Reshaping a nanobody against a Gcp-like domain protein

The binder covers a strand, the loop after it and one face of the adjoining helix on a Gcp-like domain-containing protein from the Parcubacteria group. All structures and effects on binding here are a prediction model's estimates, not measurements.

Target: MILCIDTTQKEKLEVRIYDSRREQSDMISVPFFCNESELLLKTIDDILKKNTLQKPQGIIVVKGATGRFSRIRLGVTITNALGFAWDVPVFGILQNEEIESAVHTISESAGFEAPVIPVYDKEPNVI

Starting nanobody: QVQLQESGGGLVQAGGSLRLSCAASGSISRILIMGWYRQAPGKEREQVAGIYRRDFPLYADSVKGRFTISRDNDTVYLQMNSLKPEDTAVYYCAASLVRSGGSGPADTYWGQGTQVTVSS

Here is the predicted structure of the unmutated complex.
Amino acid sequence: MILCIDTTQKEKLEVRIYDSRREQSDMISVPFFCNESELLLKTIDDILKKNTLQKPQGIIVVKGATGRFSRIRLGVTITNALGFAWDVPVFGILQNEEIESAVHTISESAGFEAPVIPVYDKEPNVI
Amino acid sequence: QVQLQESGGGLVQAGGSLRLSCAASGSISRILIMGWYRQAPGKEREQVAGIYRRDFPLYADSVKGRFTISRDNDTVYLQMNSLKPEDTAVYYCAASLVRSGGSGPADTYWGQGTQVTVSS
Repeated sequence: MILCIDTTQKEKLEVRIYDSRREQSDMISVPFFCNESELLLKTIDDILKKNTLQKPQGIIVVKGATGRFSRIRLGVTITNALGFAWDVPVFGILQNEEIESAVHTISESAGFEAPVIPVYDKEPNVI
Repeated sequence: QVQLQESGGGLVQAGGSLRLSCAASGSISRILIMGWYRQAPGKEREQVAGIYRRDFPLYADSVKGRFTISRDNDTVYLQMNSLKPEDTAVYYCAASLVRSGGSGPADTYWGQGTQVTVSS
């Protein structure tokens, strides 16, 4: 079971479960609210418990490129922290990329090797 | 559809307390987050506190430790302690629902608002 995290949409965060056959088996969609990191972590915990999972076999995150920088960073940071803590592979996709190929790629990995790096559609403001 | 009825606003001196109530009616089984926003004159509406599902509270940093949100069935309460003049605003109850089928944007329903005024 592969966890997919998307925090890049305007008004909501979404978490999804995919099986190894690249089919979505569950989803939770939650409007953004204050303490967004606590809400995301609670939402992840909820979908894992609903599916009788202690951890996923890997995590896919939408790493960009459109959306608020802080929300792209939210999803990527939580993914990297959980990937490291659970010792599971992590993989980043852009909004327009096919999830099925990412599910296939991550299913061939065994553990956490490298963090996902966020992508922004414009250069970050250095000032 | 969801209807929200606020009560409990008013005038209070700084350091005082107020308790807001919001009763939800209608299609309440799909409420995912229920809570409070506020809007001061000339400012954007901001999130104050909410309950995710039944019992997971969320607070804005500006109210942590002073405000307590709770839910009893279809009614949400906001206990506001140690009130400051900067807490003066119209407080709106809000309920966000997940659309049937799990896709698309969530629907948010709003109360009419209640004035909270904190004098110095």

Numbering is sequential along each chain, not by an antibody scheme. Every replacement is in the binder, and each design is compared with the template, the best sequence so far.

1. S96Y, S103P and G104S alter CDR3, where Ser96 grazes target Pro31, Ser103 grazes Lys12 and Met27, and the Gly104 backbone hydrogen-bonds to Lys12. Predicted binding is essentially unchanged, and the template stays. Tyr96 packs against target Pro31 and Phe33, but the lost Lys12 bond may cancel that gain.

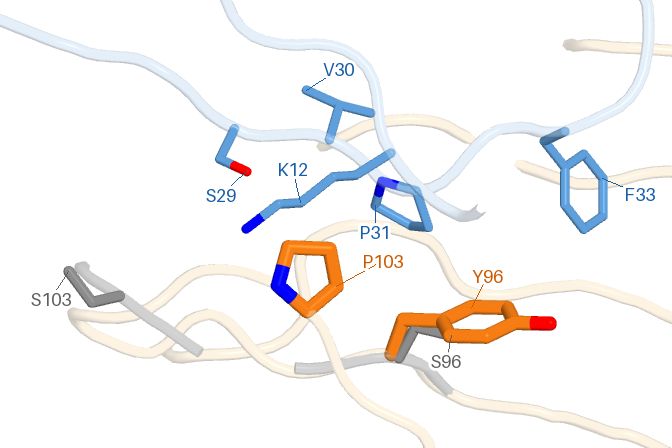
S103P and S96Y near target Lys12, Pro31 and Phe33, with the old binder overlaid on the new pose (old side chains gray, new orange, target blue). Only one of the repeated predictions is pictured each time, with dashes for its possible hydrogen bonds; the text counts only contacts that most of the models share.

2. G50R, L58I and Y59N change CDR2. Gly50 brushes target Phe33, Leu58 rests on Phe33 and Leu39, and the Tyr59 backbone bonds to Asn35. The design ranks far lower. No reliable pose emerges; a large charged residue may not fit beside the target's Phe33 ring.

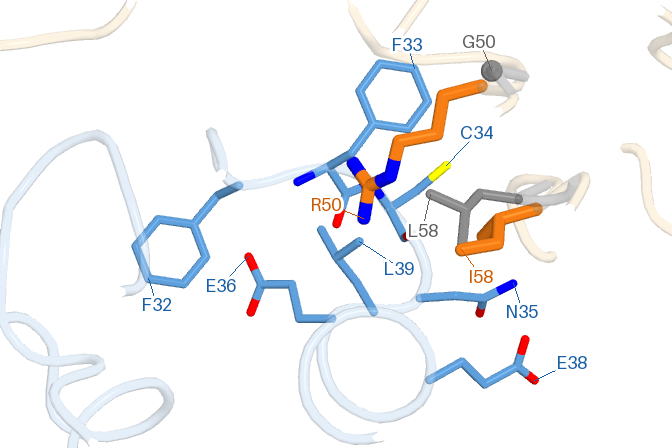
L58I and G50R, overlaid on the earlier pose, near target Phe33 and Leu39.

3. R53S, F56M and Y59H replace Arg53, salt-bridged to target Asp46; Phe56, lying against Glu38 and Lys42; and Tyr59, bonded to Asn35. Predicted binding is reduced. Met56 and His59 preserve their contacts, so the missing salt bridge is a likely cause, although Leu58 also leaves target Leu39.

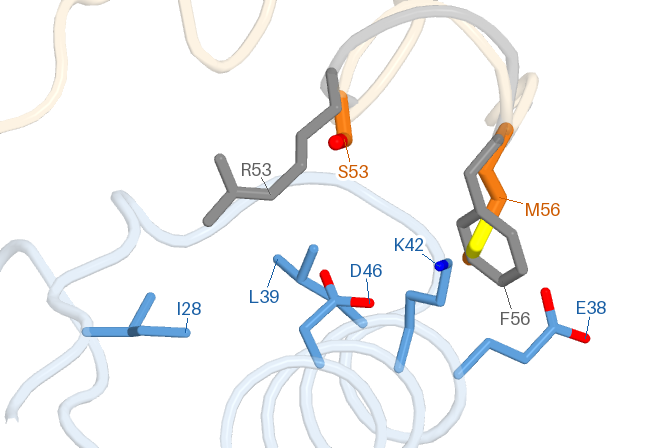
F56M and R53S near target Glu38, Lys42 and Asp46.

4. L32V changes a CDR1 residue packed on target Val30, while S96F and V98Q change residues that skim Pro31 and Ser29. The design is superior by the score and becomes the template. Val32 reaches target Val30 and Pro31, Phe96 covers Pro31 and Phe33, and Gln98 lightly meets the strand. Fuller burial of this nonpolar patch plausibly helps, though no single replacement can be credited.

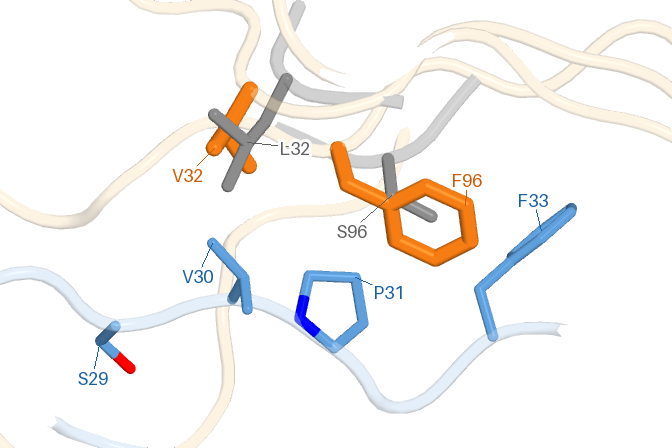
L32V and S96F near target Val30, Pro31 and Phe33.

5. Y52N, F56L and G101S come next. Tyr52 packs against target Val30, Leu39, Lys42 and Asp46 and hydrogen-bonds to Asp46; Phe56 lies on the helix, and Gly101 grazes Met27. The calculation strongly disfavors the design. Asn52 only brushes target Lys42, and Leu56 loses Glu38. Asparagine is probably too short to bridge strand and helix.

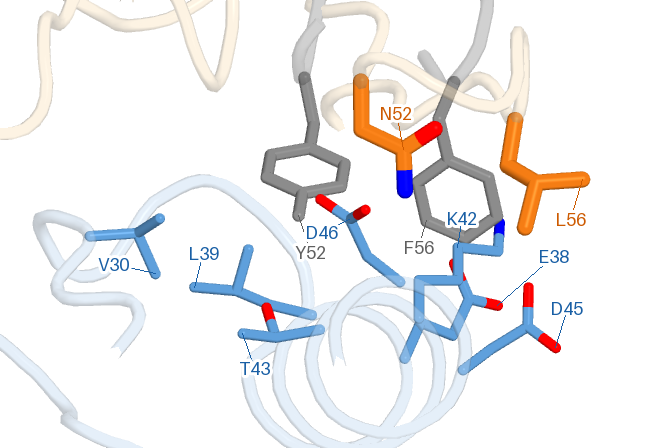
Y52N and F56L near target Val30, Leu39, Lys42 and Asp46.

6. L58I, Q98H, G101Q and G104W affect Leu58, on target Phe33, Cys34 and Leu39; Gln98 and Gly101, both near Met27; and Gly104, bonded to Lys12. The design ranks lower. Ile58 keeps its partners, while His98 and Gln101 make no lasting contact. Trp104 packs broadly, but backbone bonds to target Lys12 and Asn35 disappear, perhaps outweighing the added surface.

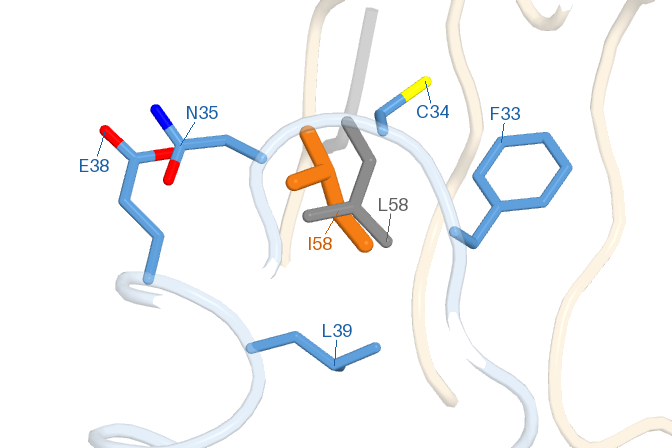
L58I near target Phe33, Cys34 and Leu39.

7. F56N, L58Y, Y59P and F96Y alter residues touching the target's helix (Phe56, Leu58), Asn35 (Tyr59), and Pro31 and Phe33 (Phe96). The set is predicted to be very harmful. Asn56 hydrogen-bonds to target Lys42, Tyr58 spreads along the helix and Tyr96 keeps its contacts. Proline, however, has no backbone NH, which may explain the loss of the Asn35 bond.

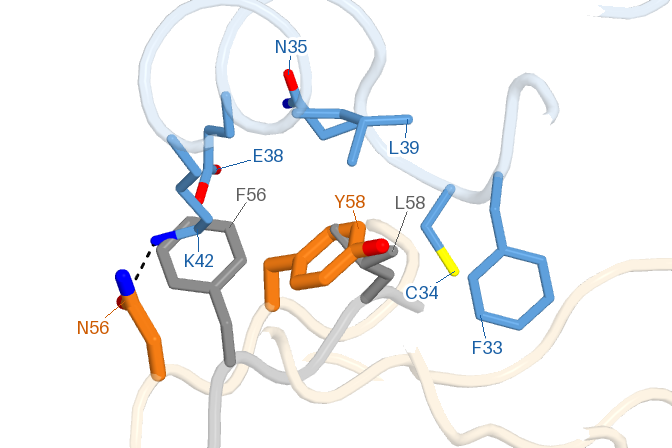
L58Y and F56N near target Phe33, Glu38, Leu39 and Lys42.

8. V32I, F56L and Q98T replace Val32, on target Val30 and Pro31; Phe56, on Glu38 and Lys42; and Gln98, lightly on the strand. They are predicted to be harmless, and the template stands. Ile32 gives up target Pro31, binder Asp55 gains a salt bridge to Lys42, and Leu56 retains both partners. Position 56 apparently needs no ring.

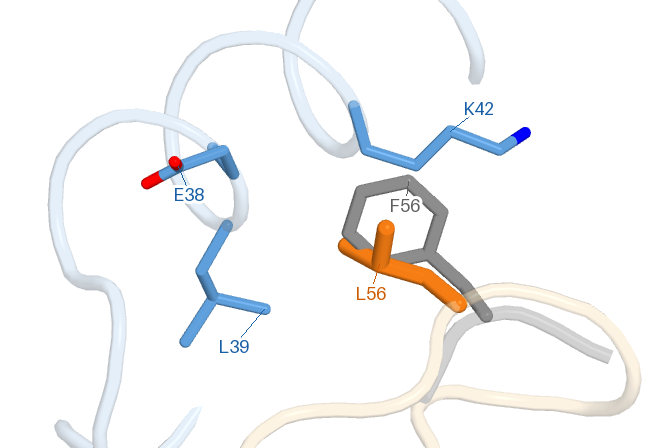
F56L near target Glu38, Leu39 and Lys42.

9. V32F, Y52L and G102E change Val32, on target Val30 and Pro31; Tyr52, spanning strand and helix; and Gly102, grazing Glu14 and Met27. The design is far inferior by the score. Leu52 holds target Leu39 and Lys42 but misses Val30 and Asp46, Phe32 also loses Val30, and Glu102 finds no partner. Nonpolar character alone seems insufficient at position 52.

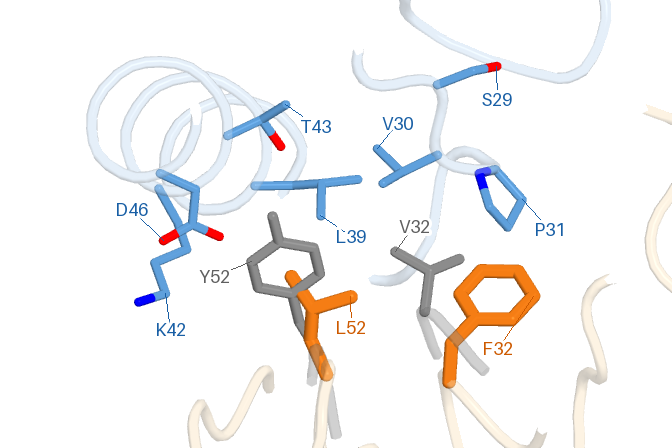
Y52L and V32F near target Val30, Pro31, Leu39 and Asp46.

10. Y52F, F56L, Y59F and F96V trim four aromatic residues, which contact target Asp46, Lys42, Asn35 and Phe33 respectively, among others. Predicted binding is greatly reduced. Phe52 keeps most of its packing but lacks the hydroxyl that bonds to target Asp46, and Val96 misses Phe33. Either loss could matter, whereas leucine at 56 was tolerated in design 8.

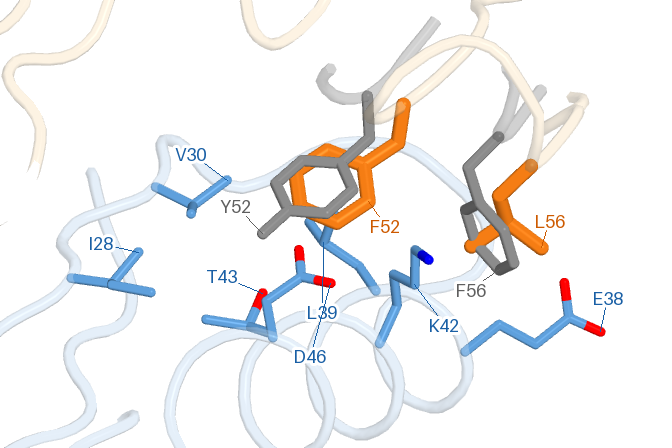
Y52F and F56L near target Val30, Lys42 and Asp46.

11. G50D, F56Y and L58V involve Gly50, beside target Phe33; Phe56, on the helix; and Leu58, on Phe33, Cys34 and Leu39. The design ranks far lower. Its pose is too uncertain to interpret, but as in design 2, a charge at position 50 may be hard to accommodate.

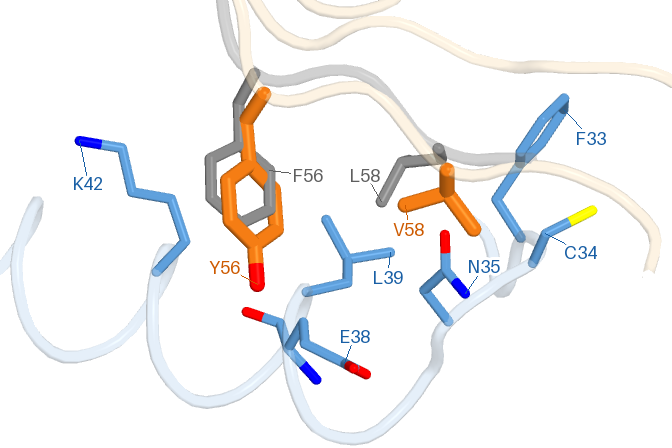
F56Y and L58V, overlaid on the earlier pose, near target Phe33, Leu39 and Lys42.

12. I33V, R53L and F56N replace Ile33, packed on target Pro31 and Phe33; Arg53, paired with Asp46; and Phe56, on Glu38 and Lys42. The calculation heavily disfavors them. With no dependable pose the cause is uncertain, though leucine cannot supply the salt bridge.

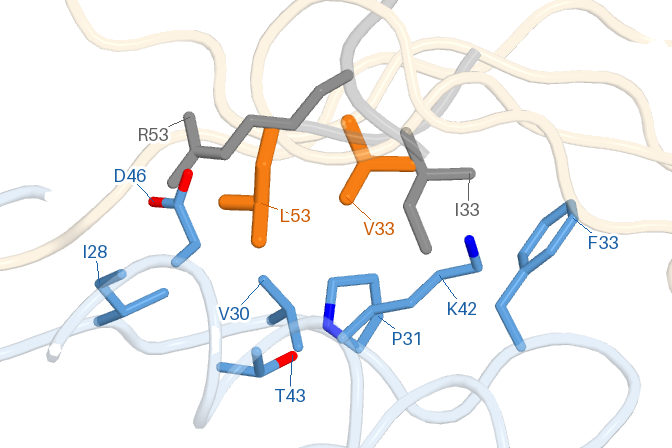
I33V and R53L near target Pro31, Phe33 and Asp46.

13. Y52K, L58I and S103R change Tyr52 and Leu58, which flank target Leu39, and Ser103, which skims Lys12 and Met27. The combination is predicted to be severely harmful. Again no convincing complex forms. Lysine could in principle pair with target Asp46, but it probably cannot reproduce the ring's packing.

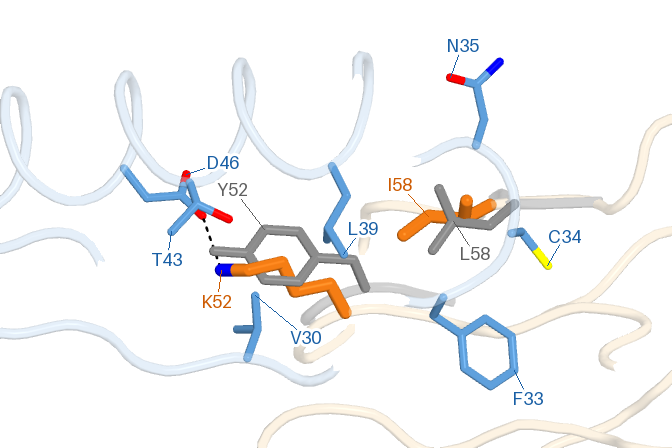
Y52K and L58I near target Val30, Phe33, Leu39 and Asp46.

14. G101R, G104S, P105E and A106I rework CDR3. Gly101 grazes target Met27, Gly104 bonds to Lys12, Pro105 brushes Lys12, and Ala106 has no steady partner. Predicted binding is improved, and this becomes the template. Ser104 keeps the bond and packs on target Met27, while Ile106 covers Ser29 and Pro31; Arg101 and Glu105 touch little. Added strand packing is the likely benefit.

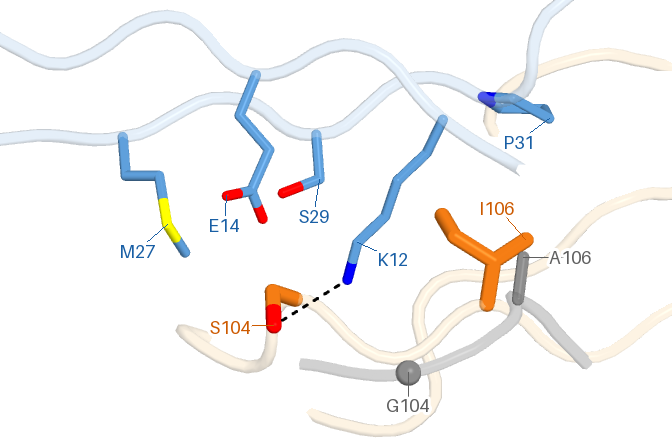
G104S and A106I near target Lys12, Met27, Ser29 and Pro31, with the old binder overlaid on the new pose.

15. Y52I, L58Q, Y59L and S104K replace the bridging Tyr52; Leu58, on target Phe33 and Leu39; Tyr59, bonded to Asn35; and Ser104, on Lys12 and Met27. The design is much inferior by the score. Gln58 bonds to target Asn35 and Glu38, and Lys104 adds Glu14, but Ile52 retains only Leu39 and Leu59 loses its bond. The new polar contacts apparently cannot repay the lost nonpolar packing.

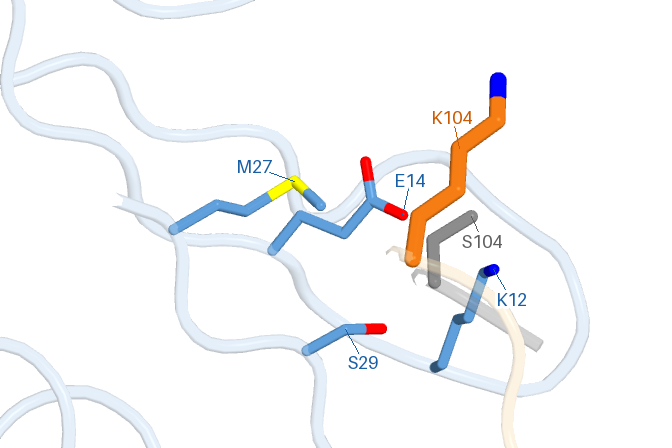
S104K near target Lys12, Glu14 and Met27.

16. V32T, Y52S and F56H put polar groups where Val32 meets target Val30 and Pro31, Tyr52 reaches from Val30 to Asp46, and Phe56 meets Glu38 and Lys42. Predicted binding is sharply reduced. Thr32 keeps only Val30, and Ser52 has no stable contact. His56 bonds to target Asp45, but this probably cannot offset the space left by tyrosine.

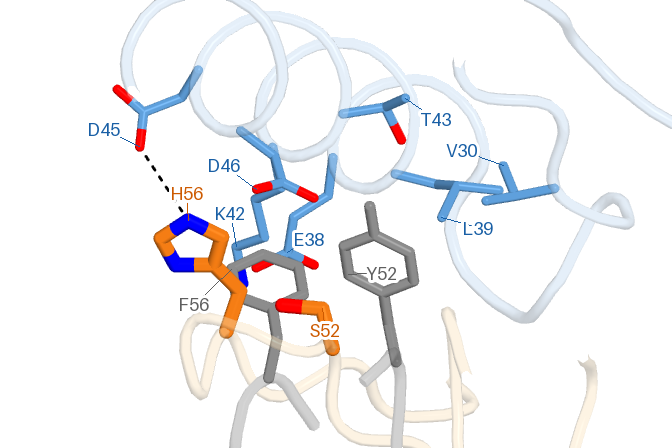
Y52S and F56H near target Lys42, Asp45 and Asp46.

17. I33L, L97A and G102L change Ile33, on target Val30, Pro31 and Phe33; Leu97, without a steady partner; and Gly102, grazing Met27. The calculation favors the design, which becomes the template. Leu33 keeps target Val30 and Phe33, Ala97 stays out of contact, and Leu102 packs on Asp26. Binder Gln98 now bonds to the target backbone at Met27 and Ser29, and Arg101 at Ser25, suggesting that CDR3 settles better along the strand.

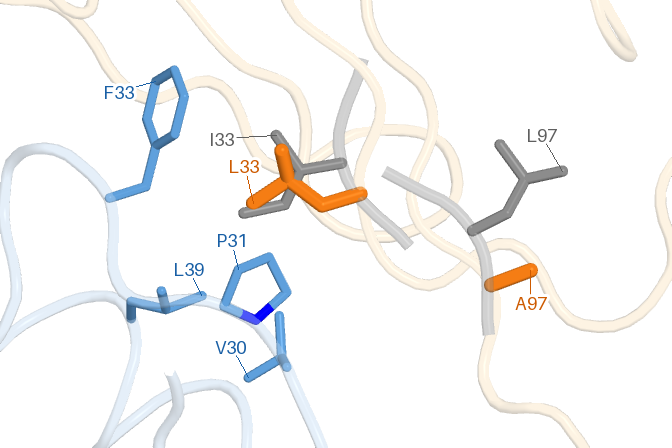
I33L and L97A near target Val30, Pro31 and Phe33.

18. F56N, R101Y, S104V and I106L alter Phe56, on target Glu38 and Lys42; Arg101, bonded to Ser25 and salt-bridged to Asp26; Ser104, bonded to Lys12 and Ser29; and Ile106, on Lys12, Ser29 and Val30. The design ranks lower. Val104 preserves its backbone bonds, but Tyr101 loses both polar links, Asn56 leaves Glu38 and Leu106 leaves Lys12. These losses probably add up.

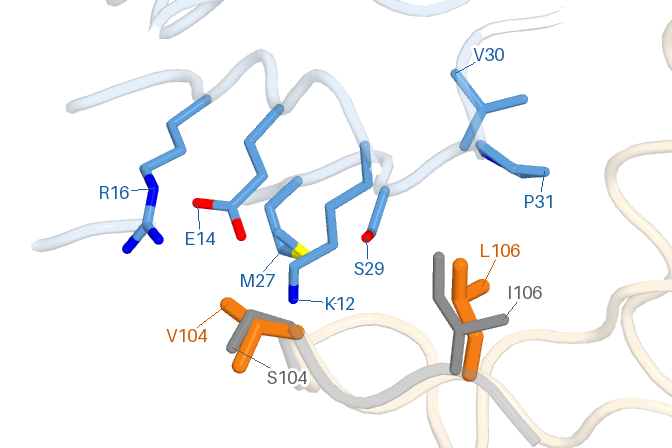
S104V and I106L near target Lys12, Met27, Ser29 and Val30.

The best sequence is design 17, which also carries the replacements of designs 4 and 14. It ranks far above the start, with a confidently predicted interface.

Final nanobody: QVQLQESGGGLVQAGGSLRLSCAASGSISRIVLMGWYRQAPGKEREQVAGIYRRDFPLYADSVKGRFTISRDNDTVYLQMNSLKPEDTAVYYCAAFAQRSRLSSEIDTYWGQGTQVTVSS

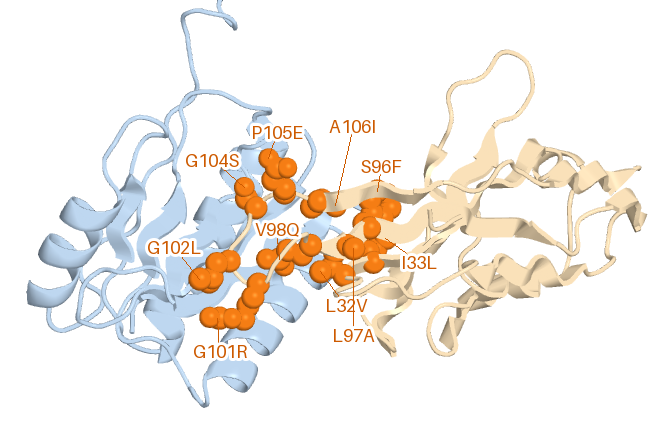
The final complex, with the target pale blue, the binder pale orange and side chains that differ from the start as orange spheres.

Against this target, the predictions favor an intact CDR2. Tyr52 supplies a ring for target Val30, Leu39 and Lys42 and a hydroxyl for Asp46, with which Arg53 also pairs. Position 56 suits a sizeable nonpolar side chain, Leu58 covers target Phe33 and Leu39, and the backbone at 59 bonds to Asn35.

The target's Val30, Pro31 and Phe33 favor nonpolar partners: binder Val32, Leu33, Phe96 and Ile106, supported by framework Tyr37. Exposed target backbone takes hydrogen bonds from framework Gln47 at the loop and from Gln98 and Arg101 along the strand. Arg101 also pairs with target Asp26, and the Ser104 backbone bonds to Lys12 and Ser29.

The calculations argue against replacing Tyr52 or Arg53, and against charge at 50, proline at 59 or small polar residues at 56. Because the replacements always came in groups, each preference remains an inference.